Student: The target is a YheU family protein from Bdellovibrio, possibly one domain of it: MASEKRIALTNFVEIPMTALSDSILSGFIESFVRHHYPSSSESILIQKAIEVRTEIQNKELLIYFDLSDDTVHLIRAAKAYKKAL

The starting design is a 93-residue minibinder: MSKKLKKKLEKNKDKINFKFFAIFAIANKLESDGKEAESLIKRLLEEVNELAEILKGFGVDEDFEKLKEAVKNRNIEEVKRLLDEIYKKLFEN

The predicted pose of the binder on its target:
Amino acid sequence: MASEKRIALTNFVEIPMTALSDSILSGFIESFVRHHYPSSSESILIQKAIEVRTEIQNKELLIYFDLSDDTVHLIRAAKAYKKAL
Amino acid sequence: MSKKLKKKLEKNKDKINFKFFAIFAIANKLESDGKEAESLIKRLLEEVNELAEILKGFGVDEDFEKLKEAVKNRNIEEVKRLLDEIYKKLFEN
């Protein structure tokens, strides 16, 4: 029997970093940080992109894709375990 | 690429980046999850078709036809290769 947690996990796809094209991952991170820090300077955006990439590499940030609406979520691993996302 | 096409590409860069990422994500899910392959193939084709329409006329139309065929054939390695190649043609020469 599927629980609400299982239904939510079925709608989300975790994307392992090792399976990604470097170019496509870099483009995603660039656009993600531009979206989340729209008033920041280019140098700050570059710094944020490096931090995000490092946190994904260290599995401190997890990438989830929501199949229902084509949105991408970066979720801290500690938060994901608590909330079962 | 013409100046008009370069402006259109830059205007839509974030949308395009997110769609490439989405397509790559679904392809990875297909590779790891055989139980839902048919629904994921349908979803993958839908996303590929949408991206192909956005990028129609950018010099990658034939590449997208090959990509659609790779999806239909469940050749996920070819899907990933073509996605990377198309992205580089658009943004990295």

What is the site like?

Tutor: Binder helix 1 covers a hydrophobic patch that includes target I15, L20, I24, F28, F65 and V72. Helices 2 and 4 reach polar target residues D70, S21 and S23. Every structure and binding outcome here is computed, not measured.

Student: Taking the best design so far as the baseline, would binder edits R43F and K88Y mature affinity?

Tutor: No, predicted affinity erodes. Binder R43 forms a salt bridge with target D70 and a hydrogen bond to the target L67 backbone. Phenylalanine can do neither and merely rests against L67. Position 88 also loses target S23.

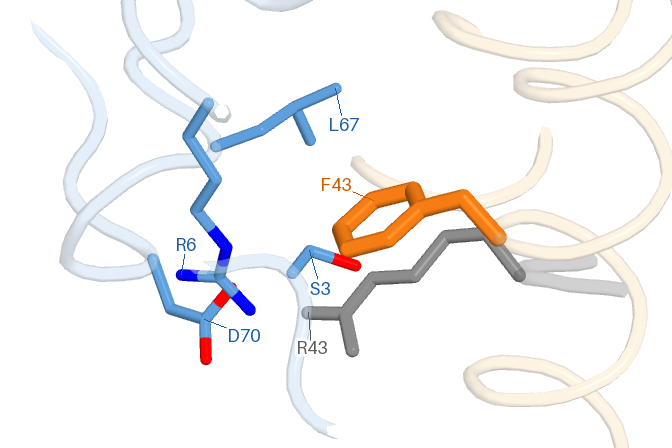
R43F near target L67 and D70, with the old side chain gray, the new one orange and target residues blue. In every panel, a dashed line is a polar contact in that particular model; some don't hold up in repeat predictions, and the text doesn't count them.

Student: Is binding gained or reduced with K88G and E92D?

Tutor: Neither; predicted binding is about unchanged. Both helix 4 positions let go of target S23, suggesting those contacts are dispensable.

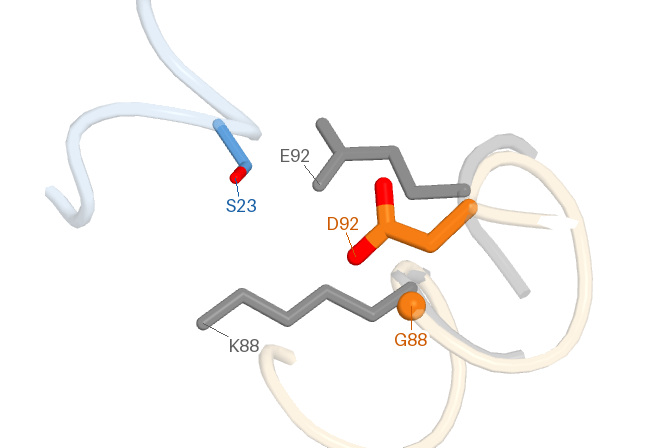
E92D and K88G near target S23.

Student: I only have budget for improvements. Does F20Y with F24R and K29D qualify?

Tutor: It doesn't; predicted binding plunges, and no reliable complex emerges. The original side chains touch target I24, L20 and V13, so putting charges at 24 and 29 may disturb hydrophobic packing.

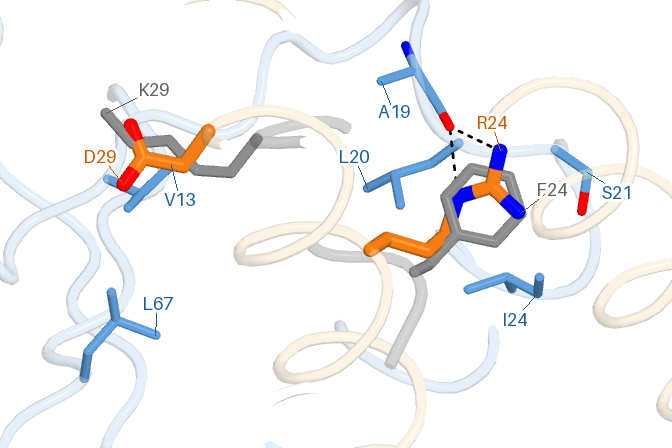
F24R and K29D near target V13, L20 and I24.

Student: Would F18I, F21H and L83Y count as affinity maturation?

Tutor: No, predicted affinity erodes sharply, leaving the binder's placement uncertain. Binder F18 normally covers target F28 and F32, F21 sits mid-patch, and L83 grazes target I24. Polar histidine plausibly suits that greasy center poorly, but the edits aren't separable.

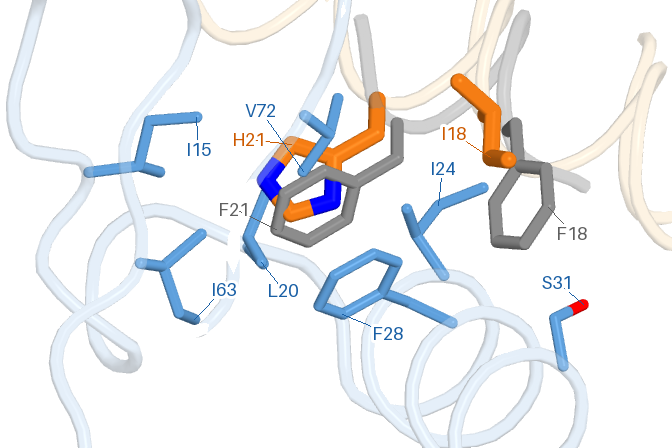
F21H and F18I near target I24, F28 and V72.

Student: Do F21W and K80A gain or reduce binding?

Tutor: They greatly reduce it in the prediction. Tryptophan keeps target I15, F28, I63 and V72 but loses L20 and I24, so it may be too bulky. Binder K80 has only a faint contact with target A19 to lose.

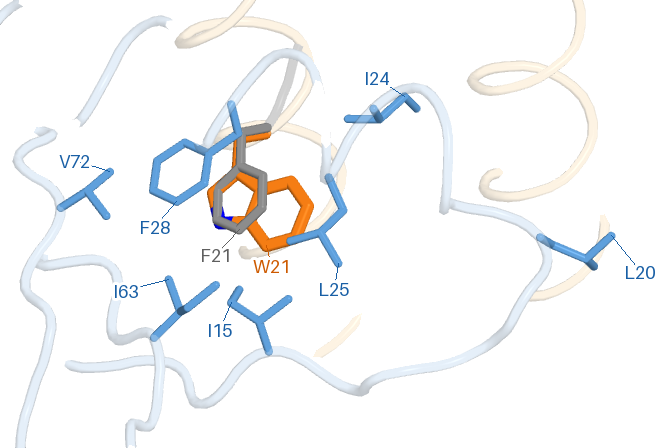
F21W among target L20, I24, F28 and V72.

Student: Do F24I, R43G and E92Q earn a place in my budget?

Tutor: They don't; predicted binding goes far down. Binder I24 keeps target L20 and I24 but misses S21, glycine abandons target L67 and D70, and Q92 only brushes target S23. Binder D14 also loses its salt bridge to target R34.

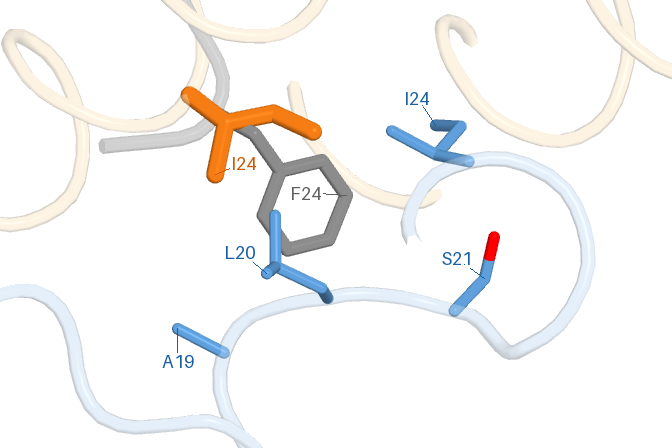
F24I near target L20, S21 and I24.

Student: Are F21L and D84E affinity-maturing?

Tutor: No, predicted affinity stays flat. Leucine loses target I15 and I63 but holds L20, I24, F28 and V72, while binder E84 preserves the hydrogen bond to target S21. Position 21 apparently needn't be aromatic.

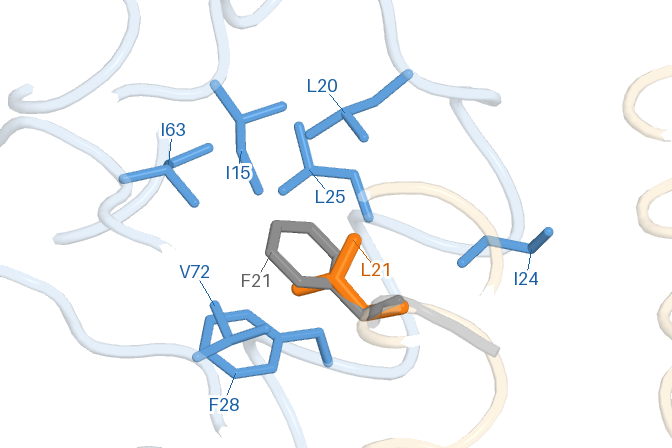
F21L among target L20, I24, F28 and V72.

Student: Is binding gained or reduced with A25S, N28F and K88V?

Tutor: Gained, by prediction, and this becomes the baseline. Binder N28 only skims the target, whereas phenylalanine lies against target V13, I15, P16 and A19. That added hydrophobic coverage is the likeliest reason, though it isn't isolated. Binder S25 retains target I15 and F65, and V88 hardly reaches target S23.

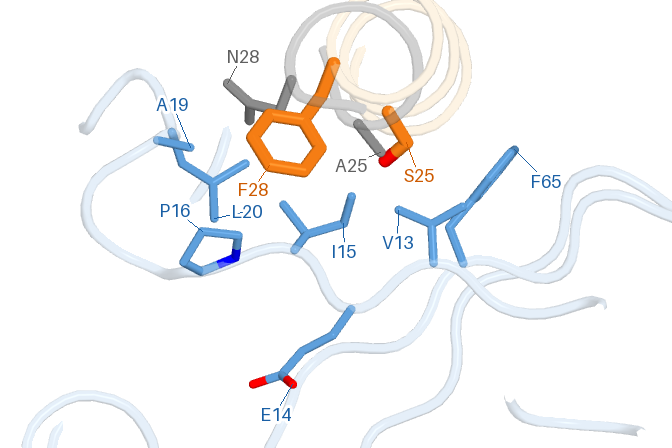
N28F and A25S near target V13, I15, P16 and F65.

Student: Are N17Y and F21L worth paying for?

Tutor: No; predicted binding falls steeply, with no dependable pose. Binder N17 hydrogen-bonds to target S31 and the G27 backbone, where a ring may not fit. Leucine at 21 is tolerated in the earlier design, so suspicion falls on tyrosine.

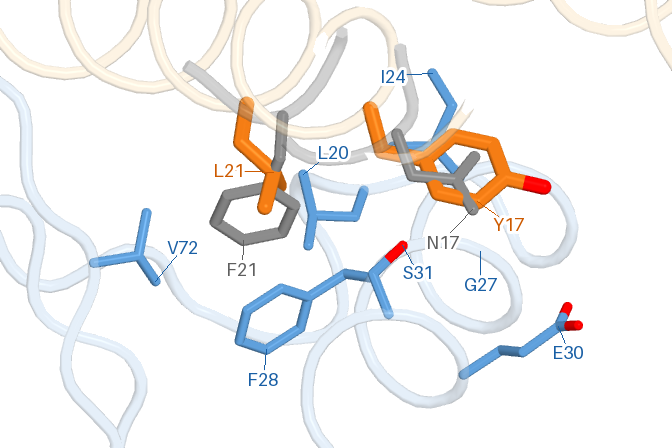
F21L and N17Y near target G27, F28 and S31.

Student: Would F18M and R43V mature affinity?

Tutor: No, it erodes heavily in the prediction. Methionine still touches target F28, S31 and F32, while valine forfeits the bonds to target L67 and D70. That points toward the missing arginine, although methionine may also pack less well than a ring.

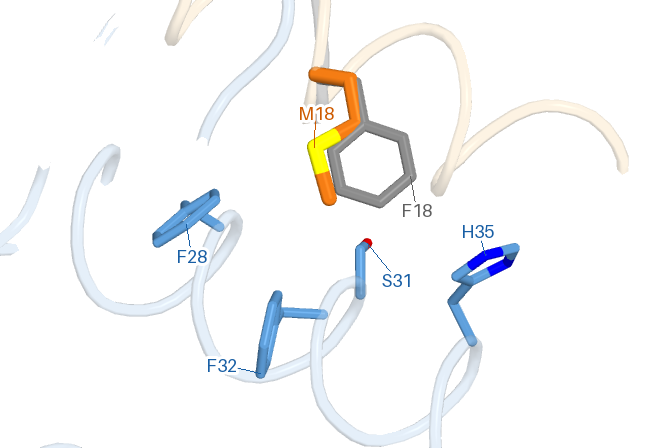
F18M near target F28, S31 and F32.

Student: Which way does binding move with N17F and F28A?

Tutor: Predicted binding is much reduced, and no trustworthy complex forms. Phenylalanine cannot make asparagine's side-chain hydrogen bonds, and alanine removes the ring covering target V13, I15 and P16. Either could be responsible.

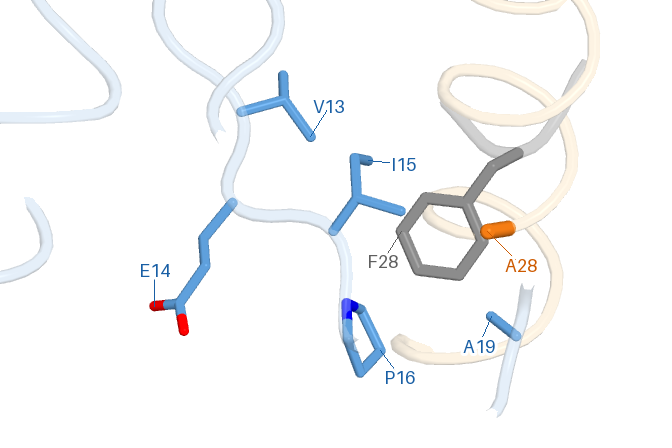
F28A near target V13, I15 and P16.

Student: Does E47H with Y87H qualify for my budget?

Tutor: It qualifies; predicted binding goes up, making a new baseline. On helix 2, E47 puts a negative charge beside target D70, while histidine hydrogen-bonds to it. On helix 4, H87 keeps tyrosine's contacts with target S23 and I24 and adds a hydrogen bond to S23. Both may help.

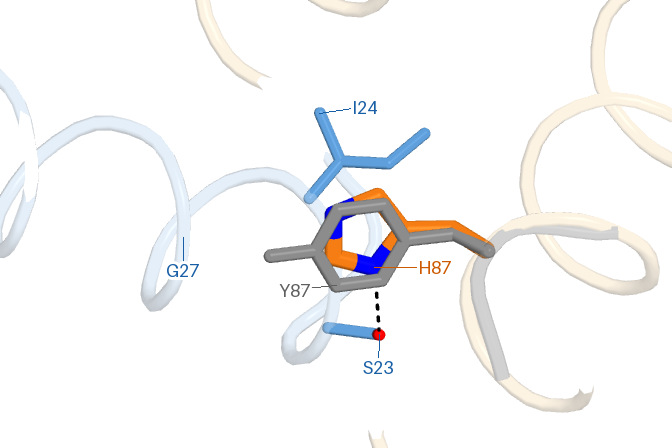
Y87H near target S23 and I24.

Student: Do F21I and H87S amount to maturation?

Tutor: No, predicted affinity stays level. Isoleucine trades target I15 and I63 for I24. Serine gives up packing but still hydrogen-bonds to target S23, which may be enough.

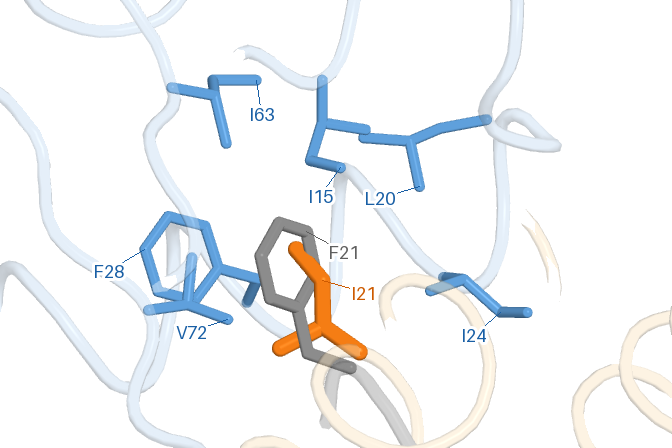
F21I among target L20, I24, F28 and V72.

Student: Is binding gained or reduced with F21M and E36M?

Tutor: Gained in the prediction, so both edits join the baseline. Binder M21 drops target I15 and I63 and touches L20, I24, F28 and V72, just as isoleucine does. Loop position 36 has no stable contact before or after. Methionine's flexibility might improve the fit, but the contacts don't explain the gain.

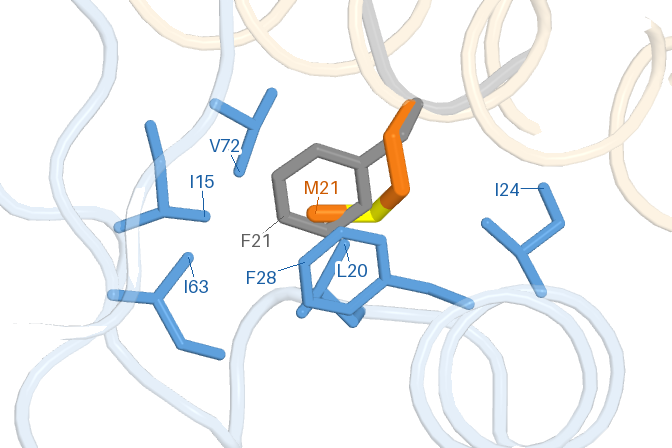
F21M among target L20, I24, F28 and V72.

Student: Should I spend on L5V, S32Q and E92V?

Tutor: No; predicted binding is flat. Binder position 5 stays off the interface, Q32 just grazes target V13, and V92 loses the hydrogen bond to target S23, again seemingly expendable.

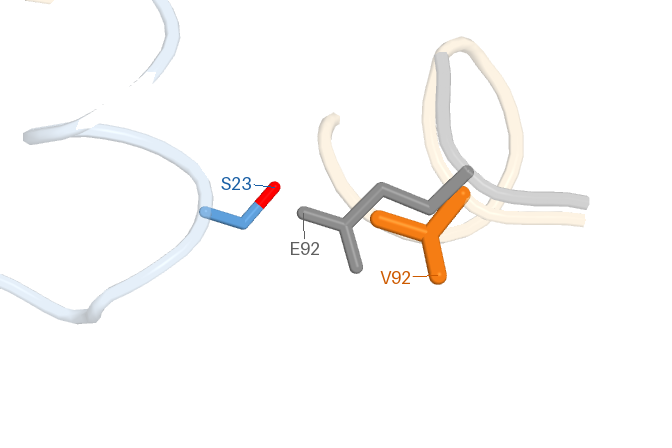
E92V near target S23.

Student: Would A22T and L44M be affinity-maturing?

Tutor: No, predicted affinity holds steady. Binder A22 lightly touches target F65, D70 and V72, while threonine hydrogen-bonds to the D70 backbone. Position 44 makes no lasting contact either way. An extra hydrogen bond needn't bring a net gain.

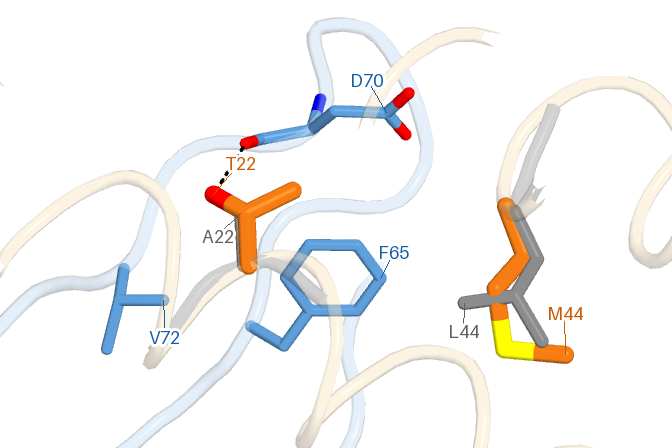
A22T and L44M with target F65, D70 and V72.

Student: Which design is best overall?

Tutor: The one carrying F21M, A25S, N28F, E36M, E47H, Y87H and K88V. It has a confidently modelled interface and far better predicted binding than the start: MSKKLKKKLEKNKDKINFKFMAIFSIAFKLESDGKMAESLIKRLLEHVNELAEILKGFGVDEDFEKLKEAVKNRNIEEVKRLLDEIHVKLFEN

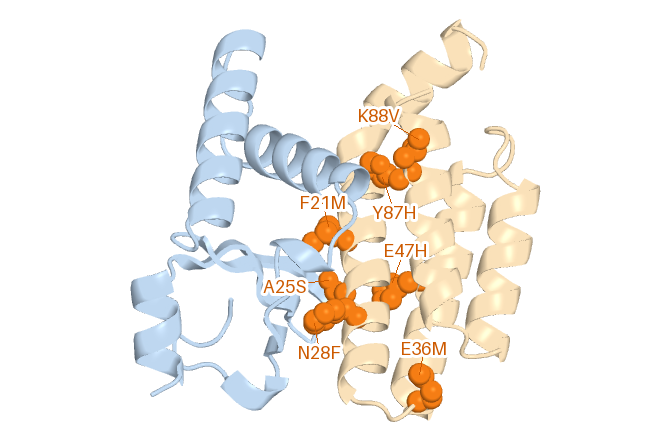
The final complex, with the target pale blue, the binder pale orange and changed side chains as orange spheres.

Student: So what does this target want from a binder?

Tutor: The predictions favor a hydrophobic face on helix 1: phenylalanine at 18 and 24, methionine at 21, and a ring at 28 over target V13, I15 and P16. Around it, they favor binder N17 bonding to target G27 and S31, R43 and H47 engaging target D70, and a hydrogen-bonding side chain at 87 facing target S23. Binder positions 88 and 92 look permissive.

Because edits come in groups, individual blame is inferred. Still, the predictions argue against aromatics at 17, tryptophan or histidine at 21, charge at 24, losing R43, and an acidic side chain beside target D70.